Fitting a nanobody to a RidA family protein

The target was a RidA family protein from Mycobacteriales, possibly one domain of it: MAAQDDRGYSPVVRVGDHAWASGVVALDDSGEVVGGSDTYAQAIAVFEGVDNALSAVRLSIKDVVQTRIFLAPEAEWSGAARAFKEVFATILPAATMVRVHSLALPELQIEVEVTAVDRG

The starting binder was a 124-residue nanobody: EVQLVESGGGVVQPGGSLRLSCAASGFTFKIIAMYWYRQAAGIERELIASISISESTKYVDSVKGRFTISRDNSENTMYLQMNSLRAEDTGLYYCAALGVDLIGGVVTGAFLYWGQGTLVTVSS

Predicted starting complex, target first:
Amino acid sequence: MAAQDDRGYSPVVRVGDHAWASGVVALDDSGEVVGGSDTYAQAIAVFEGVDNALSAVRLSIKDVVQTRIFLAPEAEWSGAARAFKEVFATILPAATMVRVHSLALPELQIEVEVTAVDRG
Amino acid sequence: EVQLVESGGGVVQPGGSLRLSCAASGFTFKIIAMYWYRQAAGIERELIASISISESTKYVDSVKGRFTISRDNSENTMYLQMNSLRAEDTGLYYCAALGVDLIGGVVTGAFLYWGQGTLVTVSS
């Protein structure tokens, strides 16, 4: 049976060589924030989550070609930028980083959605 | 379709108590966390209490020690016991739920479902 998804969206969609991952946030499967109030730590957790989400469709973070990064109003831009550089320095995806009015929960500081391509 | 229905609001004198309930129904995904928000007139909703699926709880300072959040996972119902109520606790109280399909142990698409709210009025 296809996933019983009352939300109207999928965590990851793969069509051929292309994949789109829904935004990843720094929560564990119990709903607890990972990384505390530290934007850098939340960003690292989010990028690890992106890699894990892509593995479900037989891709990895090395296959990411585009990132869209959404920061909460209080998030530290420099912490997110530092985490991004550390993770993507050799992958060099297209990137957008913007500050938004809010994320789903007040403790969340960063959300990242990605597009990935299996280049063979 | 996901529905969250709050109940238990009403009028109470300062120092009094109320217990709010939120019944969640109509979903096919796991609800991993639930939240109480409140909204006083003229301001944005504020998160006041949260509870994870493992029943770990957090509170904002203004309600700590007076409010207790709890949940019954077998009934998908959350509660807020409010004691020592103050005039500043007056507002519309909303239930919210975070439901997910997990992939690789990762929460994606953090999307909240909201109830319609129940009114709490604290007046002498």

The site consisted mostly of target loops, around R7 to P11, S22 to E32 and L105 to E107, plus a helix bearing G49 to A56. The nanobody reached much of it through CDR3, its third binding loop. Numbering runs sequentially along each chain and follows no antibody scheme. All structures and changes in binding here were predicted, not measured.

Trial 1 evaluated S52T, I53S and V106T. This binder was predicted to bind more strongly than the start and became the running best. In CDR3, threonine kept valine's packing against target V24 and G49, lost N52, and added a hydrogen bond to the G49 backbone. In CDR2, T52 gave up a hydrogen bond to target E32, while S53 kept the backbone bond to target S30. The new hydroxyl at 106 may have helped, though its effect was not isolated.

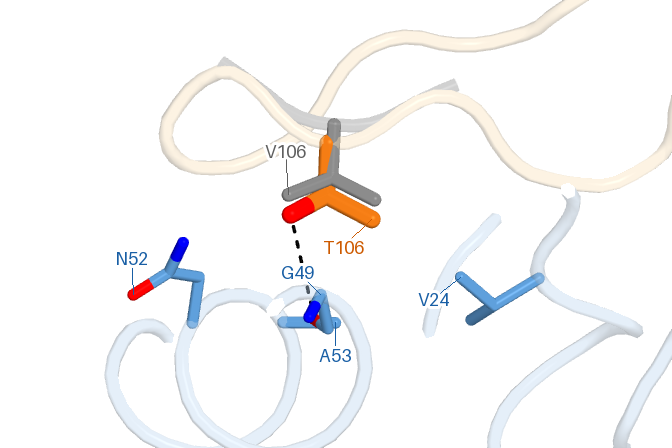
V106T, with the old side chain gray, the new one orange, and target V24, G49, N52 and A53 blue. Each close-up shows one of several predicted models, with close polar atoms joined by dashes; the text goes by what most predictions agree on, which may be fewer bonds.

Carrying D101L and L102V, the trial 2 binder was predicted to bind better, and both substitutions were kept. Binder D101 had formed a salt bridge with target R7 and touched P11, whereas leucine lay against Q4, R7, Y9, S10 and P11. The shorter V102 only grazed target D29. Broad packing seemed worth more here than the charge pair.

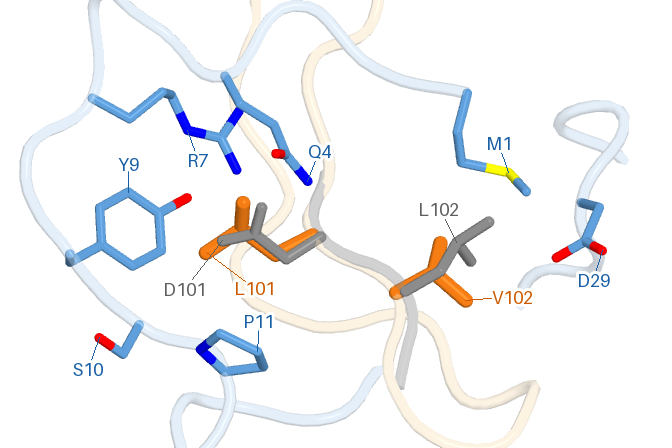
D101L and L102V with target Q4, R7, Y9, S10, P11 and D29.

With A33S, S56G and G109S in place in trial 3, predicted binding fell. Binder S109 gained a hydrogen bond to target S22, but G56 had no side chain to bond with target E32, and S53 lost its backbone bond to target S30. The losses in CDR2 may have outweighed the gain.

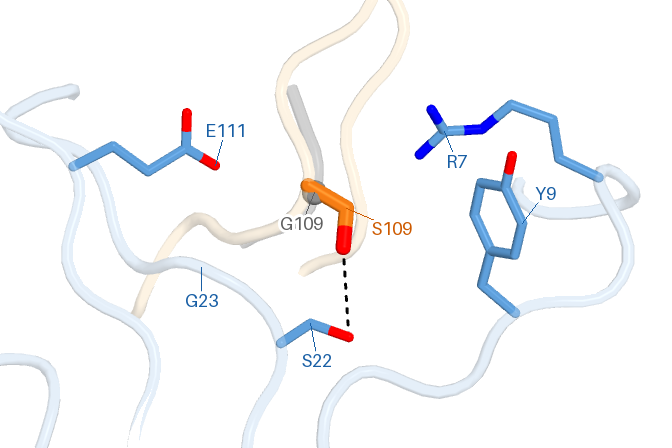
G109S beside target R7, Y9, S22 and G23.

Trial 4 tested F27Y, T108A and F111M, giving a binder expected to bind more weakly than the running best. Position 27 lost contact with target A3, position 108 traded target S22 and V24 for P11, and M111 rested on target Y9. CDR2, though unchanged, also lost contacts with target S30 and E32, so the cost may have been spread widely.

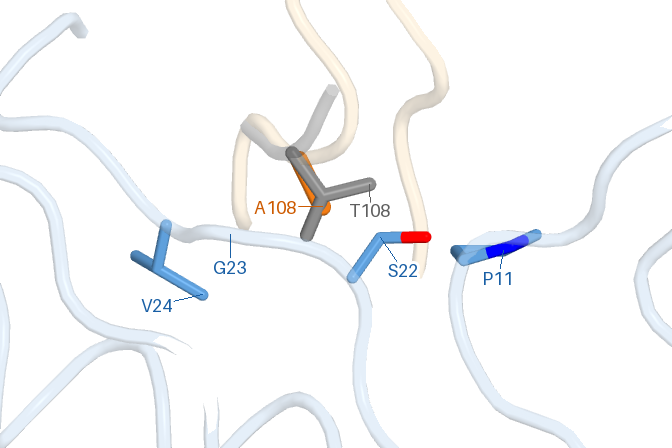
T108A among target P11, S22, G23 and V24.

Carrying Y35I, S53Y and V100R in trial 5, the binder was predicted to bind far worse. R100 formed a salt bridge with target D29, and I35 still touched target L105. However, the bulky Y53 lacked the backbone bond to target S30, and binder K58 lost a salt bridge to target E32. One new charge pair apparently could not offset a disturbed CDR2.

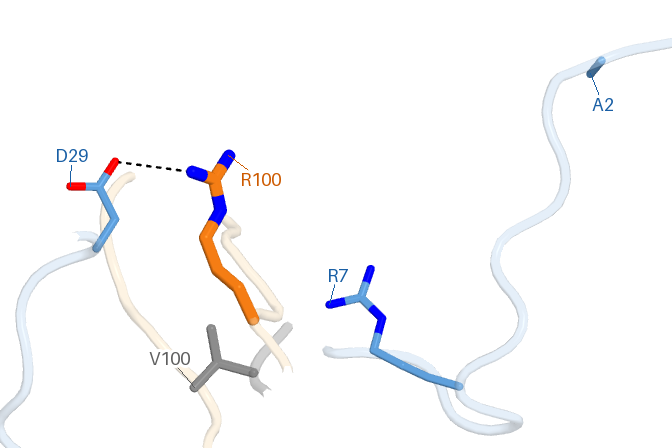
V100R with target A2, R7 and D29.

With I31V, L101V and V107I in trial 6, computed binding fell. Of leucine's target partners, V101 retained only Y9 and P11. I107 lacked valine's backbone bond to target V25, and V31 no longer met target M1. Shorter reach at 101 was one plausible cause.

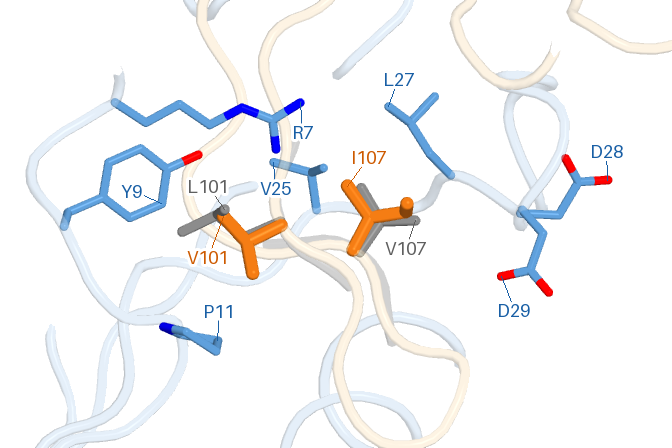
V107I and L101V near target Y9, P11, V25 and L27.

Trial 7 evaluated I31Y, K58A and T106S. This binder was predicted to bind far more weakly than the running best. Alanine removed the lysine's salt bridges to target E32 and E107. S106 kept the hydrogen bond to target G49 but, lacking threonine's methyl group, lost V24 and A53. Y31 made little contact. Both the missing charge and the reduced packing could have mattered.

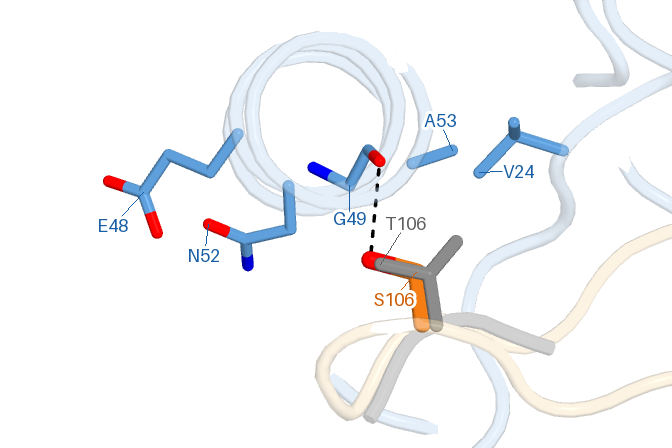
T106S beside target V24, G49, N52 and A53.

Carrying K58G, G99F and L101I, the trial 8 binder was expected to bind worse. The salt bridges from position 58 vanished again, along with the backbone bond from binder S53 to target S30. Isoleucine, which branches closer to the backbone than leucine, missed target Q4 and R7. F99 did reach R7, apparently without making up the difference.

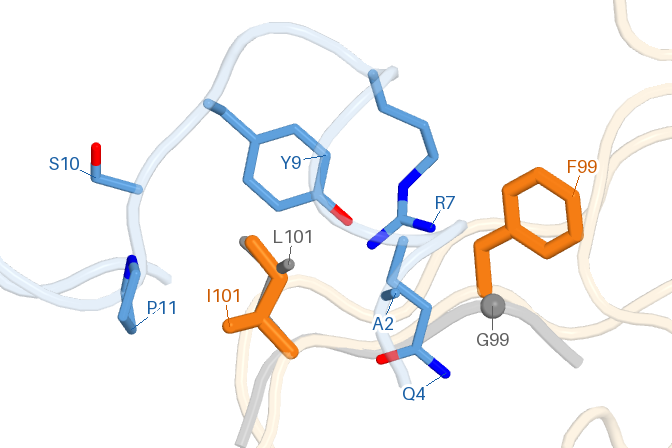
L101I and G99F with target Q4, R7, Y9, S10 and P11.

With G99P, G104L and L112G in place in trial 9, predicted binding fell steeply. The complex could not be modelled reliably, so contacts offered no explanation. Replacing two flexible glycines may have distorted CDR3, and L112G removed a side chain that had rested on target L105.

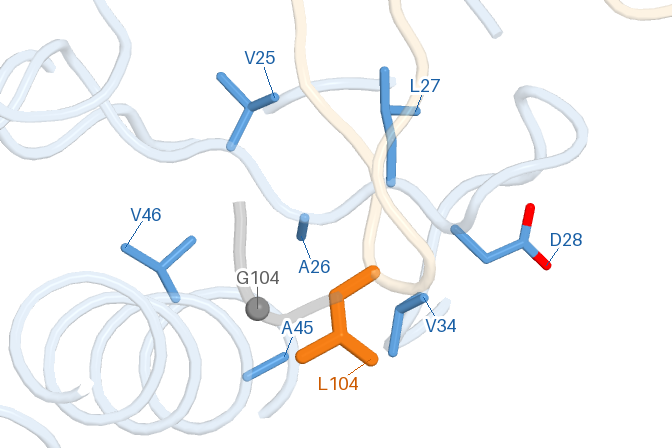
G104L laid onto the earlier design's pose, near target V25, L27, V34, A45 and V46.

Trial 10 tested I32T, T106S and L112Y, and this binder was predicted to bind far more weakly. Its placement was too uncertain to interpret. The original residues had touched target A2, the G49 region and L105, respectively. Serine at 106 had now featured in two large losses, though never alone.

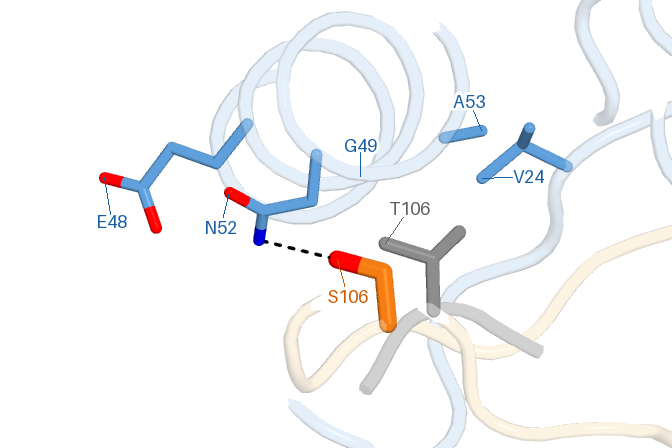
T106S with target V24, E48, G49, N52 and A53.

Carrying I31M, V102S and Y113N in trial 11, the binder was expected to bind much like the running best, which stayed in place. S102 made a hydrogen bond to target D29, where valine had merely brushed past. M31 lost target M1, and N113 lost tyrosine's faint contacts with target D6 and R7. These effects were presumably small or cancelled out.

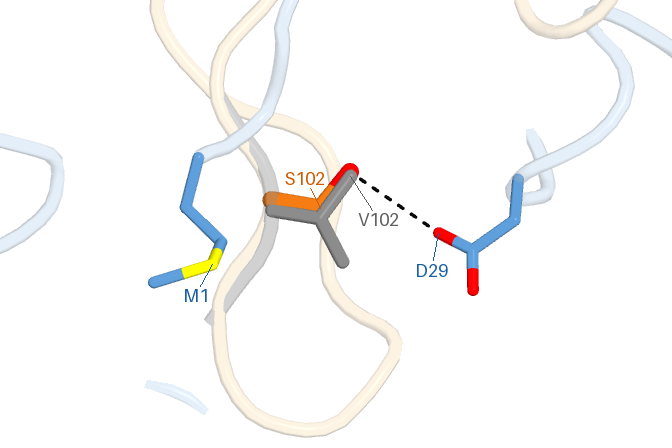
V102S beside target M1 and D29.

With I32T, S56E and V107I in trial 12, computed binding stayed about level, and none was kept. T32 loosened its contact with target A2, and E56 replaced a hydrogen bond to target E32 with a nearby like charge, perhaps offset by a new bond from binder Y113 to target R7. This time I107 preserved the backbone bond to target V25, so isoleucine could fit there.

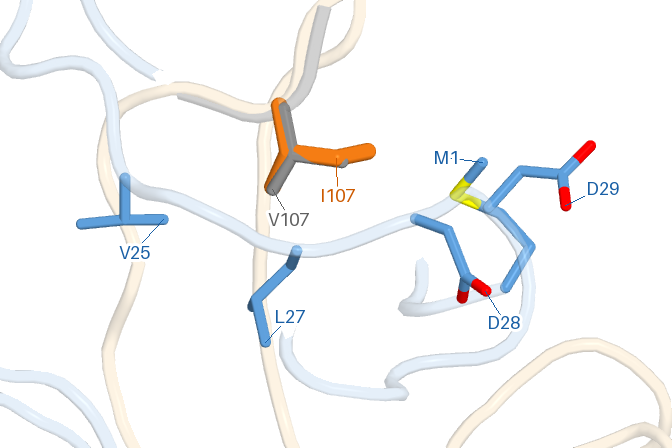
V107I among target M1, V25, L27, D28 and D29.

Trial 13 evaluated I31V and V102N. This binder was predicted to bind about as strongly as the running best and did not replace it. V31 lost target M1, while N102 hydrogen-bonded to target D29, again without net benefit. With I31V and V107I each tolerated in another combination, L101V became the likeliest source of the loss in trial 6.

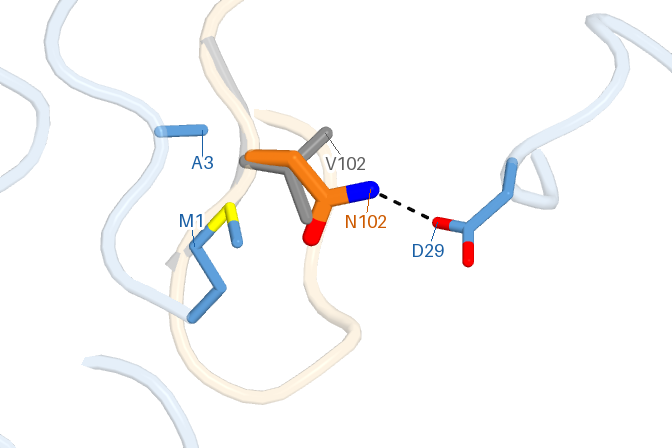
V102N with target M1, A3 and D29.

Carrying V100A, L101D and A110P, the trial 14 binder was predicted to bind worse. Aspartate at 101 recovered the salt bridge to target R7, but gave up most of leucine's packing and sat near the negative target D5. A100 added a backbone bond to target R7 and P110 reached target A104, while binder I103 and T106 both lost target A53. The result again suggested a preference for leucine at 101.

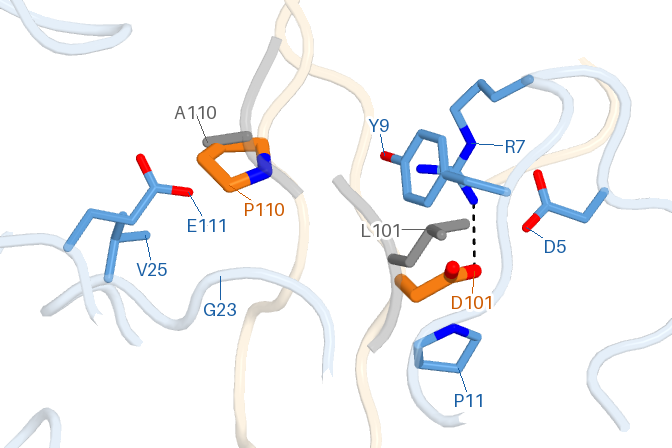
L101D and A110P near target D5, R7, Y9, P11 and V25.

With S56N, V100Y and F111Y in place in trial 15, predicted binding rose, making this the running best. N56 kept the hydrogen bond to target E32 and also packed against it. Where V100 had touched target A2, tyrosine bonded through its backbone to target D5 and through its side chain to the backbone of D29. Y111 settled against target R7, which phenylalanine had only grazed. Together these gains seemed to outweigh binder V107 losing its hold on target V25.

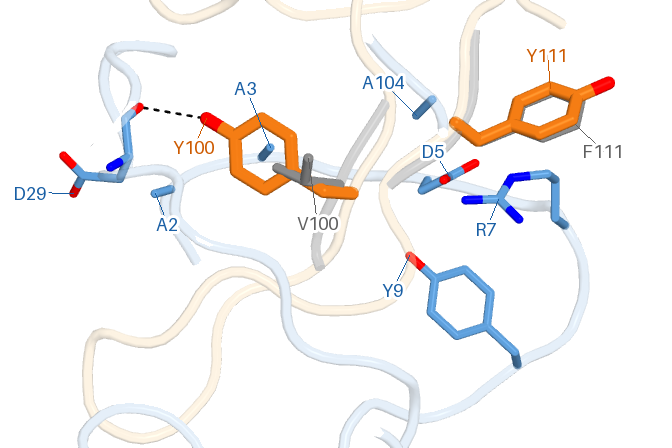
V100Y and F111Y with target A2, D5, R7, Y9 and D29.

Trial 16 tested A33I, I103V and T108I, giving a binder expected to bind far more weakly than the running best. The shorter V103 kept target P11 but lost V12, A53 and A56, and I108 lost the backbone bond to target Y9. I33 met target G31, while CDR2 lost its bond to target S30. Either loop's losses could have contributed.

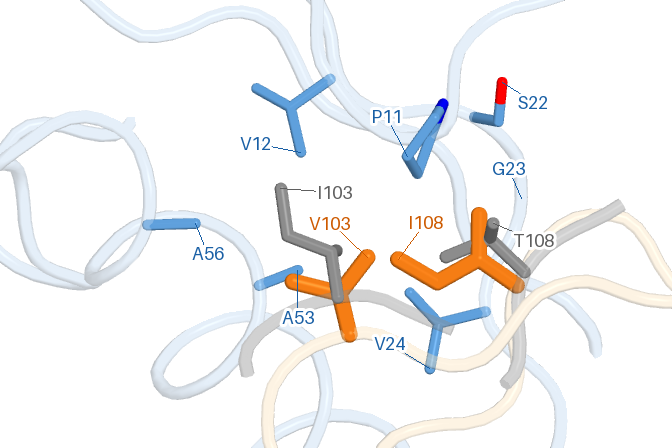
T108I and I103V among target P11, V12, S22, A53 and A56.

The best design overall came from trial 15 and was predicted to bind far better than the start, with a confidently modelled interface. It combined S52T, I53S, S56N, V100Y, D101L, L102V, V106T and F111Y: EVQLVESGGGVVQPGGSLRLSCAASGFTFKIIAMYWYRQAAGIERELIASITSSENTKYVDSVKGRFTISRDNSENTMYLQMNSLRAEDTGLYYCAALGYLVIGGTVTGAYLYWGQGTLVTVSS

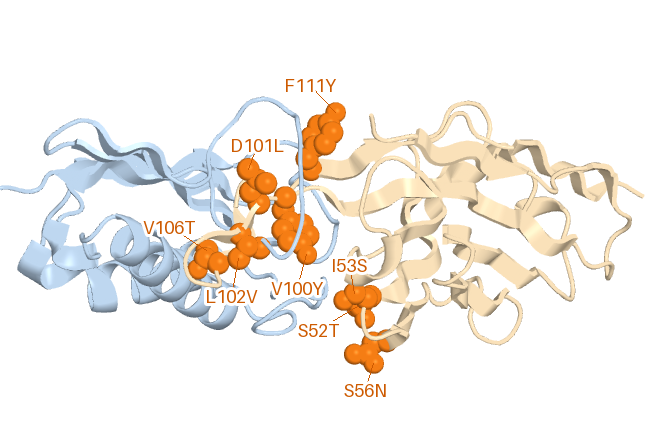
The whole final complex, with the target pale blue, the binder pale orange and the substituted side chains as orange spheres.

Against this target, the predictions favored a CDR3 that combined broad packing with backbone hydrogen bonds. That meant leucine at binder 101 along the target's Q4 to P11 loop, isoleucine at 103 spanning target P11 and the helix, and threonine at 106 offering both a methyl and a hydroxyl near target G49. Tyrosines suited binder 100 and 111, while 31 and 102 accepted several side chains. In CDR2, they favored lysine at 58 for target E32 and E107, a neutral hydrogen-bonding residue at 56, and an intact backbone bond from 53 to target S30.

Because substitutions came in groups, these preferences remain inferences. The predictions argued against shortening binder 101, 103 or 106, removing the charge at 58, putting a nonpolar residue at 108, or replacing the CDR3 glycines. They also gave no support to gaining a salt bridge at the expense of existing packing or backbone bonds.